# IF-3 and a helical minibinder: reading the interface

An isoleucine exposed on a β-strand was the landmark of this site. Two phenylalanines from the binder's first helix lay against it, and charged and polar residues surrounded the greasy patch. The target was translation initiation factor IF-3 from Bacillota, a protein that helps bacterial ribosomes start translation; the binder was a 91-residue helical minibinder. Every structure here is a model and every binding outcome comes from computed scoring of the interface, not from an experiment.

Target sequence: MFTRRFFCGGVIIKELLINEEIRAKDVRLIDAEGNQIGVVPISRALEMANEKKLDLVNISPNANPPVCKILDYGKYRYDSLKKEKESRKNKKL

Starting binder sequence: SPSAADEQLRIDIFVLLFDIFIKLSVKQQEELRKALQGVKTGDELIDVIKKVGGDAISDKLINKLRDKADKVTNPQVLKNAIDEFLDLVAN

Predicted starting complex, target first:
Amino acid sequence: MFTRRFFCGGVIIKELLINEEIRAKDVRLIDAEGNQIGVVPISRALEMANEKKLDLVNISPNANPPVCKILDYGKYRYDSLKKEKESRKNKKL
Amino acid sequence: SPSAADEQLRIDIFVLLFDIFIKLSVKQQEELRKALQGVKTGDELIDVIKKVGGDAISDKLINKLRDKADKVTNPQVLKNAIDEFLDLVAN
């Protein structure tokens, strides 16, 4: 399973596979509220994420089937970068 | 061999750890990664989450985690959930 990372001020911000990047036939689906839907075909998981205008995000790539959660991935990345910026400001490095 | 119920508990705990982790500051996230290394029981897990997370973690979320951890009868279930989570956040 492939995951991407990038550095931002010495902190590794993990980039997760989303949507069509997920290559599994079936996924264990967690909805945006944290409810476990169960094992469903990837196409159904993508449809459910799209209906909510959110992303399907693989949060456990080594699981079989992979565990995927419906969440706003852009917000996840933005919040992660914002927290990293605030941490550096407080340390005055 | 894990039952279907045990596998569900493993995943439930993993997902709750993920939801907790993303609410934490970077400093709290690093503290949690270290503190989880030594956790062997559900009570230890809850104590670590409360200590590291403080007010960042709602009572509702703590209670959800406690409910799942209390249902674990095979210690390997808890260990597997924590190990999978640590593998995710260490990379």

That isoleucine is the target's I59. In the starting model, binder F14 and F18 packed on it, and F14 also touched target S60. Nearby on helix 1, binder I11 packed on target R28, V15 on I30 and I22 on Y76, while D19 formed a salt bridge with K69. Binder Q8 and D12 hydrogen-bonded to target Q36. Farther along, binder L24 and V26 met target K83, and helix 5 reached S60, N62 and K14 through E84, D87 and L88. Each step below changed two binder residues in the best design so far, called the reference.

## The strand face: I59, I30 and K69

Step 1 made F14→W and D19→E, both on helix 1. The result was a predicted loss, and the reference stayed. F14 had packed on target I59 and S60, and D19 had paired with target K69. The model gave no dependable placement for either new side chain. E19 kept the negative charge but was longer, and W14 was bulkier, so a poorer fit is a plausible inference, though the two changes cannot be separated.

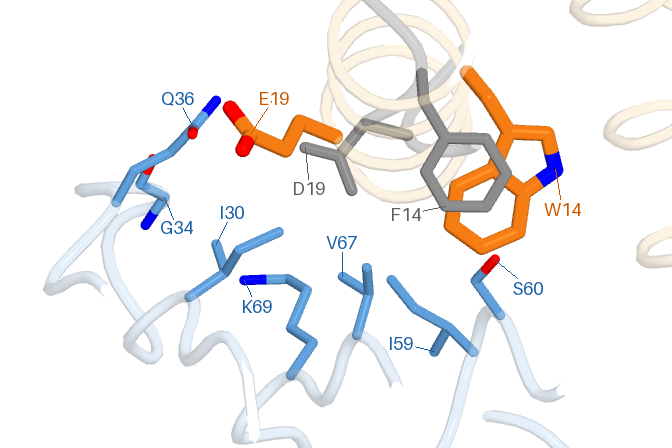
Close-up of F14→W and D19→E near target residues I59, S60 and K69, with the old side chains gray, the new ones orange and the target's residues blue. The close-ups each come from a single predicted structure, whose polar contacts are dashed; the description keeps to bonds found in a majority of the models.

Step 2 made D12→L and V15→P, again on helix 1. It brought a predicted loss, so the reference was kept. D12 had hydrogen-bonded to target Q36, and V15 had packed on target I30. Neither replacement was placed reliably. Leucine cannot make the hydrogen bond that aspartate's side chain made, which may be part of the cost; proline's share is unknown.

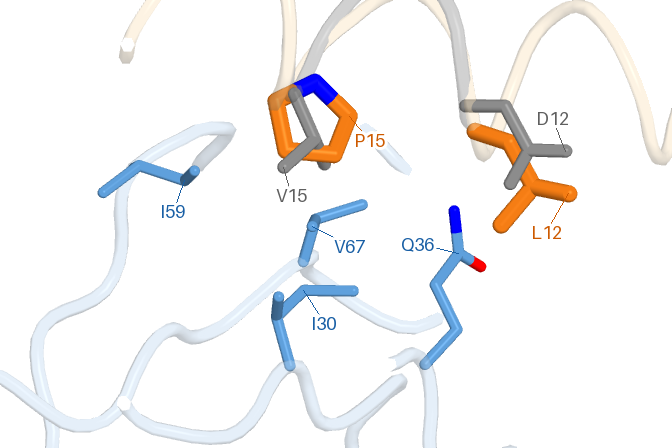
Close-up of D12→L and V15→P, laid onto the earlier design's pose, near target residues Q36 and I30.

Step 3 made F14→I on helix 1 and N91→S at the chain's end. The prediction was essentially unchanged, and the reference stayed in place. I14 kept only a slight touch on target I59, and S91 moved from grazing target R5 to grazing I12 and E84. The pose shifted: binder I11 exchanged R28 for A63, F18 added L71, and E84 of the binder packed on target N62. Those new contacts may have offset the thinner one at position 14.

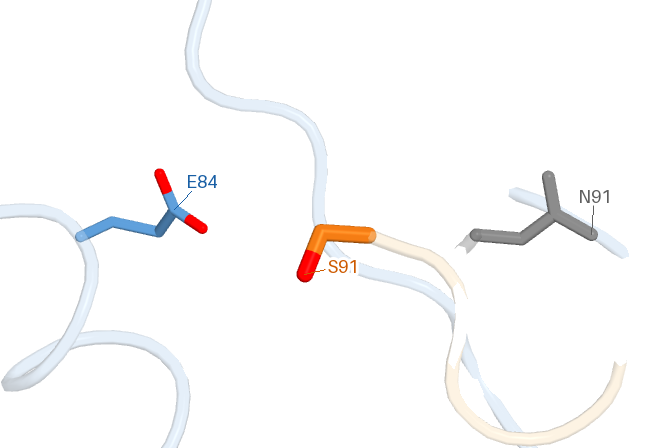
Close-up of N91→S near target residue E84, with the old binder laid onto the new pose.

## The K83–E84 helix and the K14 end

Step 4 made V26→L on helix 2 and L88→A on helix 5. This was a large predicted gain, and the design became the new reference. V26 had packed on target K83; the longer L26 packed on both K83 and E84. A88 lost the packing on target K14 but kept its backbone hydrogen bond there. Elsewhere, binder Q8 gained a backbone hydrogen bond to target Q36, and F18 packed on L71. The wider reach of leucine is a likely contributor, but the step did not isolate it from L88→A.

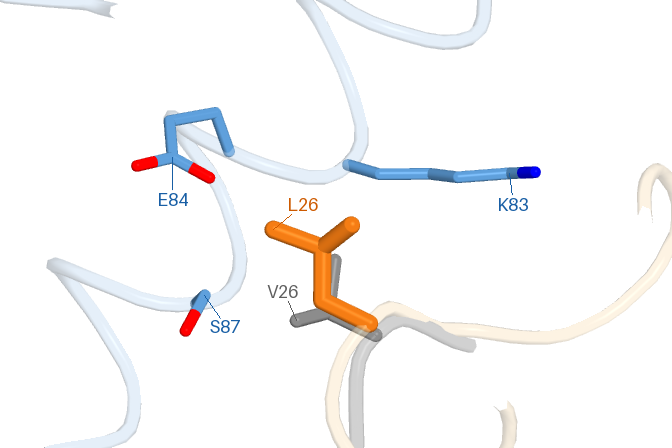
Close-up of V26→L near target residues K83, E84 and S87.

Step 5 made E7→D on helix 1 and L26→N on helix 2. A large predicted loss followed, leaving the reference as it was. E7 had formed a salt bridge with target R28, and L26 had packed on target K83 and E84. In a different overall pose, neither new residue held a steady contact with the target. Asparagine is smaller and more polar than leucine, so it probably suited that packing position poorly.

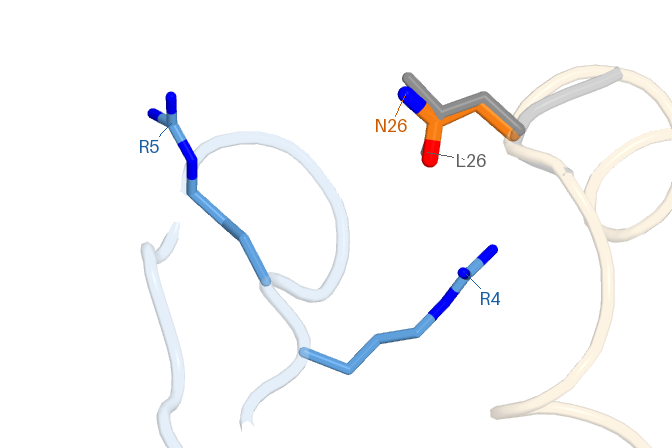
Close-up of L26→N near target residues R4 and R5, with the old binder laid onto the new pose.

## The R28–Q36 edge and the turn at K83

Step 6 made I11→D on helix 1 and D87→L on helix 5. The outcome was a large predicted loss, and the reference did not change. I11 had packed on target R28 and Q36; D11 formed a salt bridge with R28 instead. L87 only grazed target N62, where D87 had made a hydrogen bond. The pose shifted, and binder Q8 lost its backbone bond to Q36 while F18 lost target L16 and L71. The new charge pair evidently did not make up for the rest in the prediction.

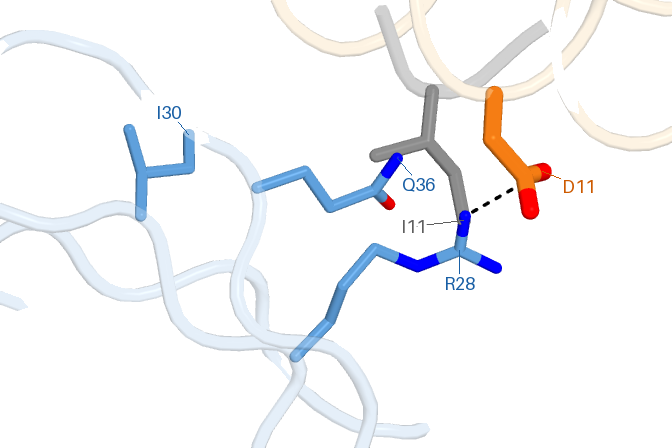
Close-up of I11→D near target residues R28, I30 and Q36.

Step 7 made L24→K in the loop after helix 1 and L26→F at the start of helix 2. It gave a large predicted loss, so the reference carried on. L24 had offered a backbone hydrogen bond to target K83, and L26 had packed on K83 and E84. The model could not settle on a position for either replacement. K24 brought a positive charge close to the target's own lysine, and that repulsion may have hurt.

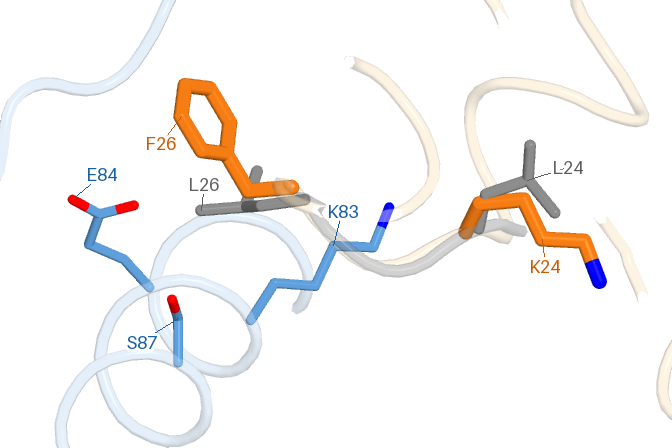
Close-up of L24→K and L26→F, laid onto the earlier design's pose, near target residues K83, E84 and S87.

Step 8 made D12→W on helix 1 and L24→I in the loop. Here too the prediction was a large loss, and the reference was retained. D12 had hydrogen-bonded to target Q36; W12 packed on target Y73 and G74 in a different pose. I24 had no steady contact in place of L24's backbone bond to K83. Swapping a small acid for a large aromatic probably disfavored the original placement, although L24→I may have contributed.

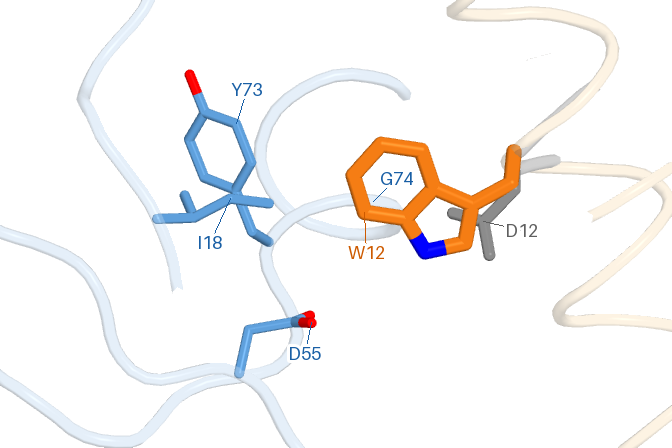
Close-up of D12→W near target residues I18, D55, Y73 and G74, with the old binder laid onto the new pose.

## Along helix 1

Step 9 made A4→P and Q8→N, both near the start of helix 1. The step produced a predicted gain and set a new reference. Position 4 had no steady target contact before or after. N8 kept the backbone hydrogen bond to target Q36 that Q8 had made, while binder E84 lost its hydrogen bond to target S60. The listed contacts therefore do not explain the improvement.

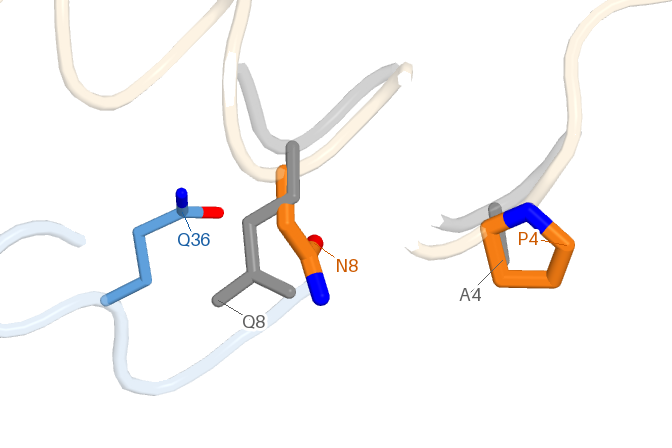
Close-up of A4→P and Q8→N near target residue Q36.

Step 10 made V15→I and I22→S on helix 1. That meant a large predicted loss, with the reference unaltered. I15 still packed on target I30. S22 kept the backbone hydrogen bond to target K83 but lost I22's packing on Y76. The pose shifted; binder E84 regained its bond to S60, while D19 lost its salt bridge with K69. Serine's small, polar side chain could not replace isoleucine's packing, a probable part of the cost.

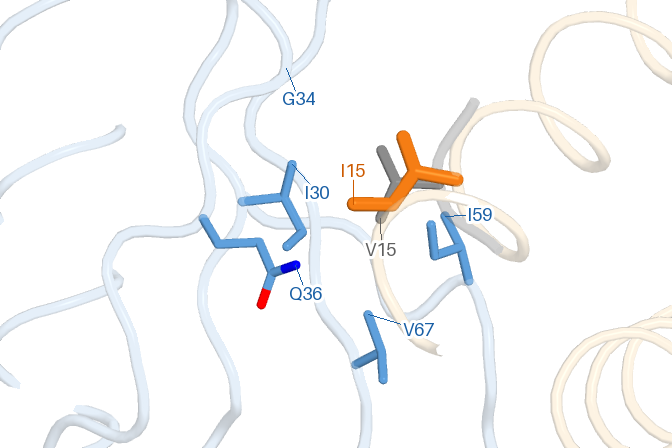
Close-up of V15→I near target residues I30, I59 and V67.

Step 11 made F14→S on helix 1 and L26→N on helix 2. The prediction fell by a large margin, and the reference stood. F14's packing on target I59 and S60 disappeared. N26 still packed on target E84 and gained a backbone hydrogen bond to it, but lost K83. Binder V15 picked up I59 and A88 picked up S60, while F18 let go of L71. Two greasy side chains had become small polar ones, which likely weakened the packing.

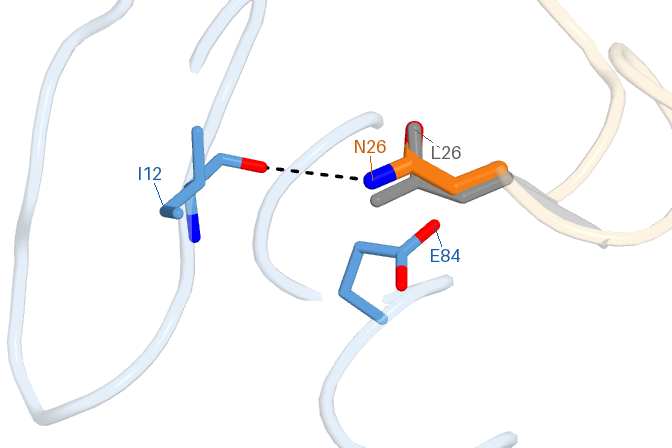
Close-up of L26→N near target residues I12 and E84, with the old binder laid onto the new pose.

Step 12 made E7→A and I11→V on helix 1. Prediction registered no real difference, so the reference was not replaced. By this stage E7 merely grazed target R28, and A7 had no steady contact. V11 packed on target R28 and Q36 just as I11 had. Valine is also nonpolar and only slightly smaller, which fits the flat result.

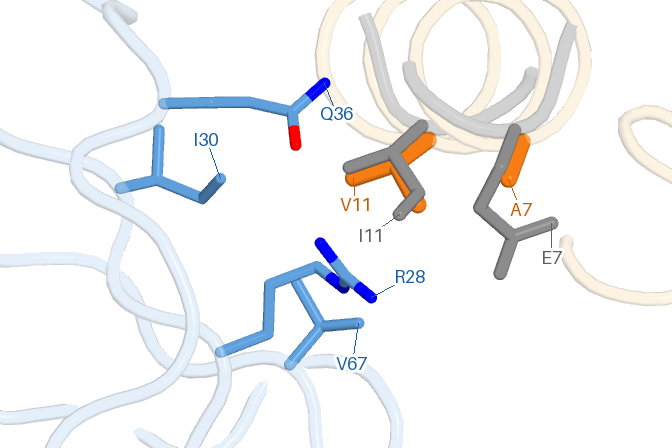
Close-up of E7→A and I11→V near target residues R28 and Q36.

## The V67 patch and the K14 end

Step 13 made F21→Y on helix 1 and E84→M on helix 5. This yielded a predicted gain, and the reference was updated. Y21 grazed target K83 much as F21 had. E84 had held no steady contact in the reference, whereas M84 packed on target V67. Binder D87 also came to pack on target N62, and A90 made a backbone hydrogen bond to K14. A nonpolar side chain against valine is a sensible match, though F21→Y may have helped.

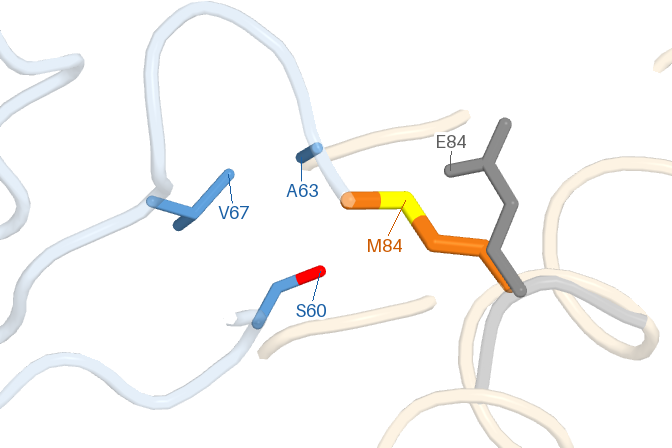
Close-up of E84→M near target residues S60, A63 and V67.

Step 14 made L26→H on helix 2 and M84→Y on helix 5. It carried a large predicted loss, and the reference remained. H26 still packed on target K83 and E84. Y84 gave up M84's contact with target V67 but packed on S60 and A63 and hydrogen-bonded to S60. With so many contacts kept or gained, the contact pattern does not account for the size of the drop.

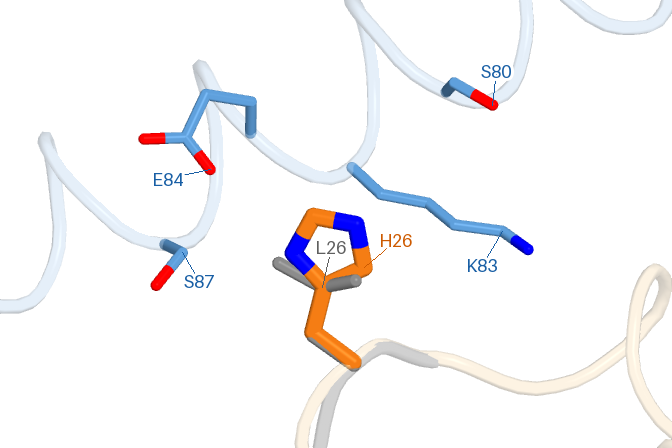
Close-up of L26→H near target residues K83, E84 and S87.

Step 15 made I11→A on helix 1 and V89→Y on helix 5. The predicted binding held level, and the reference was kept. A11 only grazed target R28 and Q36, where I11 had packed. Y89 exchanged V89's backbone bond to target K14 for packing there and a side-chain hydrogen bond to the backbone of I59. Binder N8 gained contacts with R28 and Q36 and A88 packed on P61, while D87's packing on N62 and A90's bond to K14 vanished. Gains and losses may simply have balanced.

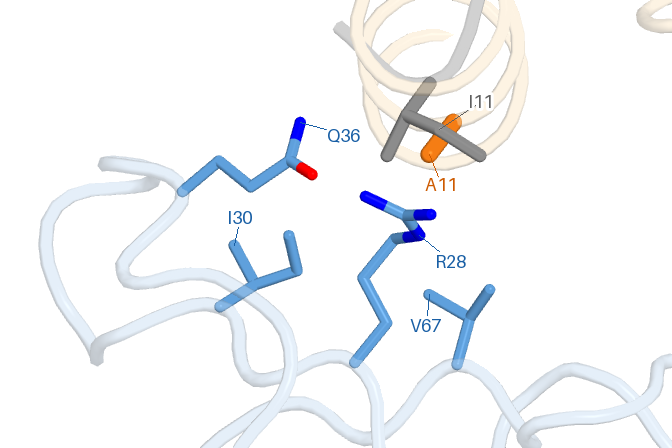
Close-up of I11→A near target residues R28 and Q36.

## From Y76 back to K14

Step 16 made I22→W on helix 1 and Q29→W on helix 2. There was a predicted loss, and the reference held. I22 had made a backbone hydrogen bond to target K83; W22 instead packed on target L16, Y73, Y76 and S80. Q29 had grazed K83, and W29 made no steady contact. Binder Y21 gained K14, but L24 lost its backbone bond to K83 and L26 lost its packing on K83 and E84. Tryptophan's bulk at position 22 may have displaced those neighbors.

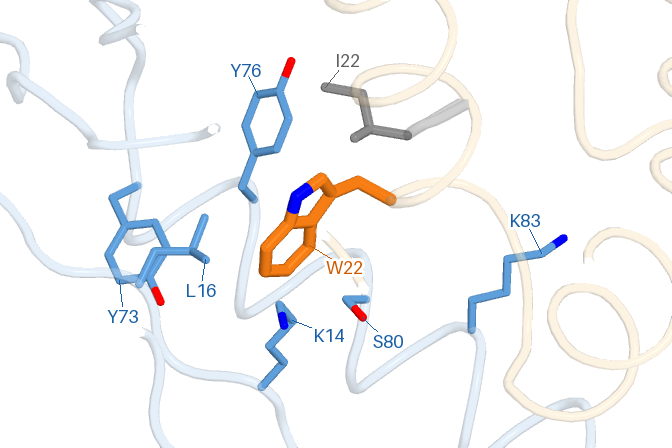
Close-up of I22→W near target residues L16, Y73, Y76 and S80.

Step 17 made F14→G on helix 1 and D87→S on helix 5. The step ended in a predicted loss, with no change of reference. F14 had packed on target I59, S60 and V67, and G14 touched none of them steadily. S87 kept the hydrogen bond to target N62 but not the packing. Binder D12 gained packing on Q36, and M84 on N62. Glycine has no side chain to fill the space, a likely reason for at least some of the cost.

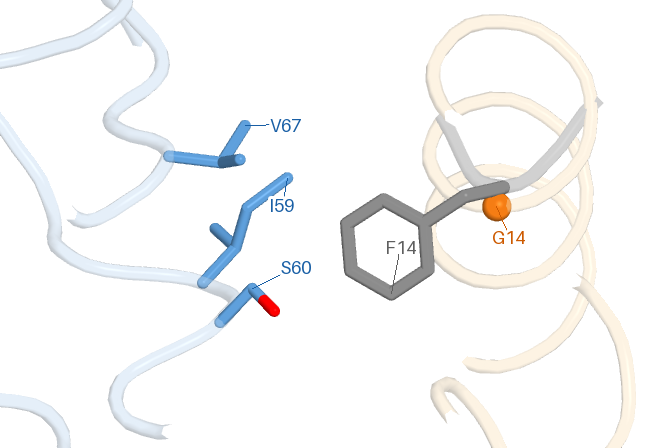
Close-up of F14→G near target residues I59, S60 and V67.

Step 18 made E7→D on helix 1 and V89→I on helix 5. Nothing meaningful moved in the prediction, and the reference was left alone. E7's faint touch on target R28 was lost. I89 kept V89's backbone hydrogen bond to target K14, and its side chain stayed nonpolar, in keeping with the level outcome.

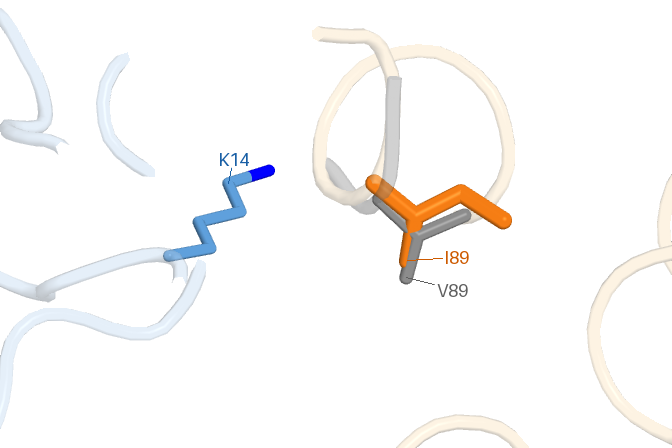
Close-up of V89→I near target residue K14.

Step 19 made L26→P on helix 2 and M84→E on helix 5. The outcome was a predicted loss, so the reference was not displaced. P26 packed on target K83 and E84, as L26 had, and also on S87. E84 hydrogen-bonded to target S60 but lost M84's packing on V67. Binder L24 lost its backbone bond to K83, D87 its packing on N62, and A90 its bond to K14. Losing those surrounding contacts probably outweighed what was gained.

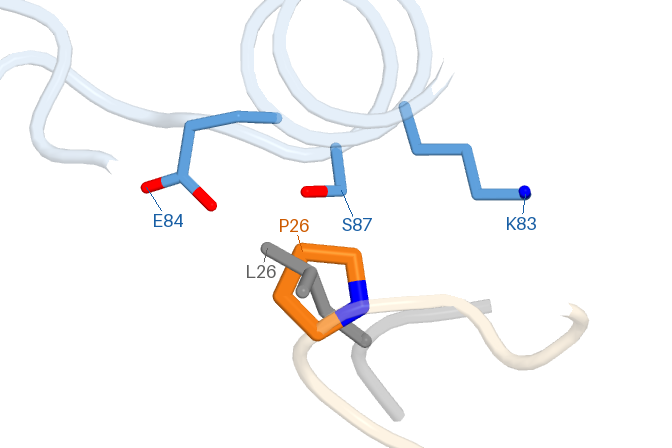
Close-up of L26→P near target residues K83, E84 and S87.

The best design overall was the one from step 13, a large predicted gain over the start. It carried A4→P, Q8→N, F21→Y, V26→L, E84→M and L88→A.

Final binder sequence: SPSPADENLRIDIFVLLFDIYIKLSLKQQEELRKALQGVKTGDELIDVIKKVGGDAISDKLINKLRDKADKVTNPQVLKNAIDMFLDAVAN

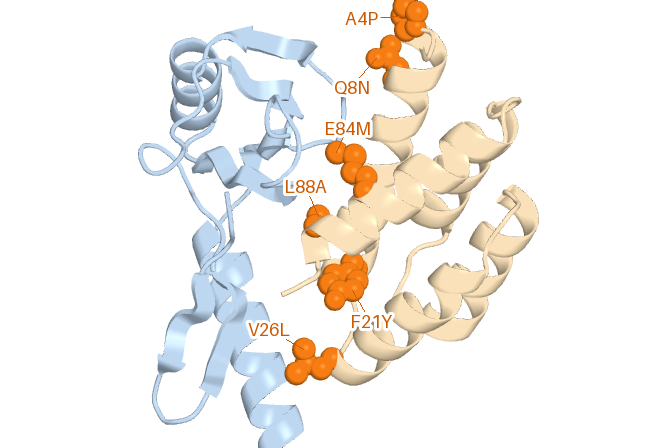
The whole final complex, with the target pale blue, the binder pale orange and the side chains that differ from the start shown as orange spheres.

## What this target wants from a binder

The predictions favor a nonpolar side chain at binder position 14, over target I59, S60 and V67. Phenylalanine served well and isoleucine came out level, while the steps with tryptophan, serine or glycine there all lost. Position 26 favored leucine against target K83 and E84: steps that put asparagine, phenylalanine, histidine or proline there lost, always alongside a second change. Methionine at 84, facing target V67, arrived with a gain, and both steps that replaced it lost, but position 26 changed in each of those too.

Polar partners mattered in fewer places. The predictions favor keeping D12 near target Q36, since both nonpolar replacements came with losses, and keeping D19 near K69, on thinner evidence. At position 11, valine or alanine did about as well as isoleucine, whereas the step with aspartate lost heavily despite a salt bridge to R28. Position 22 favored isoleucine over serine or tryptophan, and L24 was best left alone near K83. Positions 7 and 89 looked tolerant.

What to avoid, on these predictions, is small polar residues where the binder packs, extra bulk at positions 14 and 22, and trading an established packing contact for one new polar bond. Because every step paired two changes, these remain leanings to test one at a time.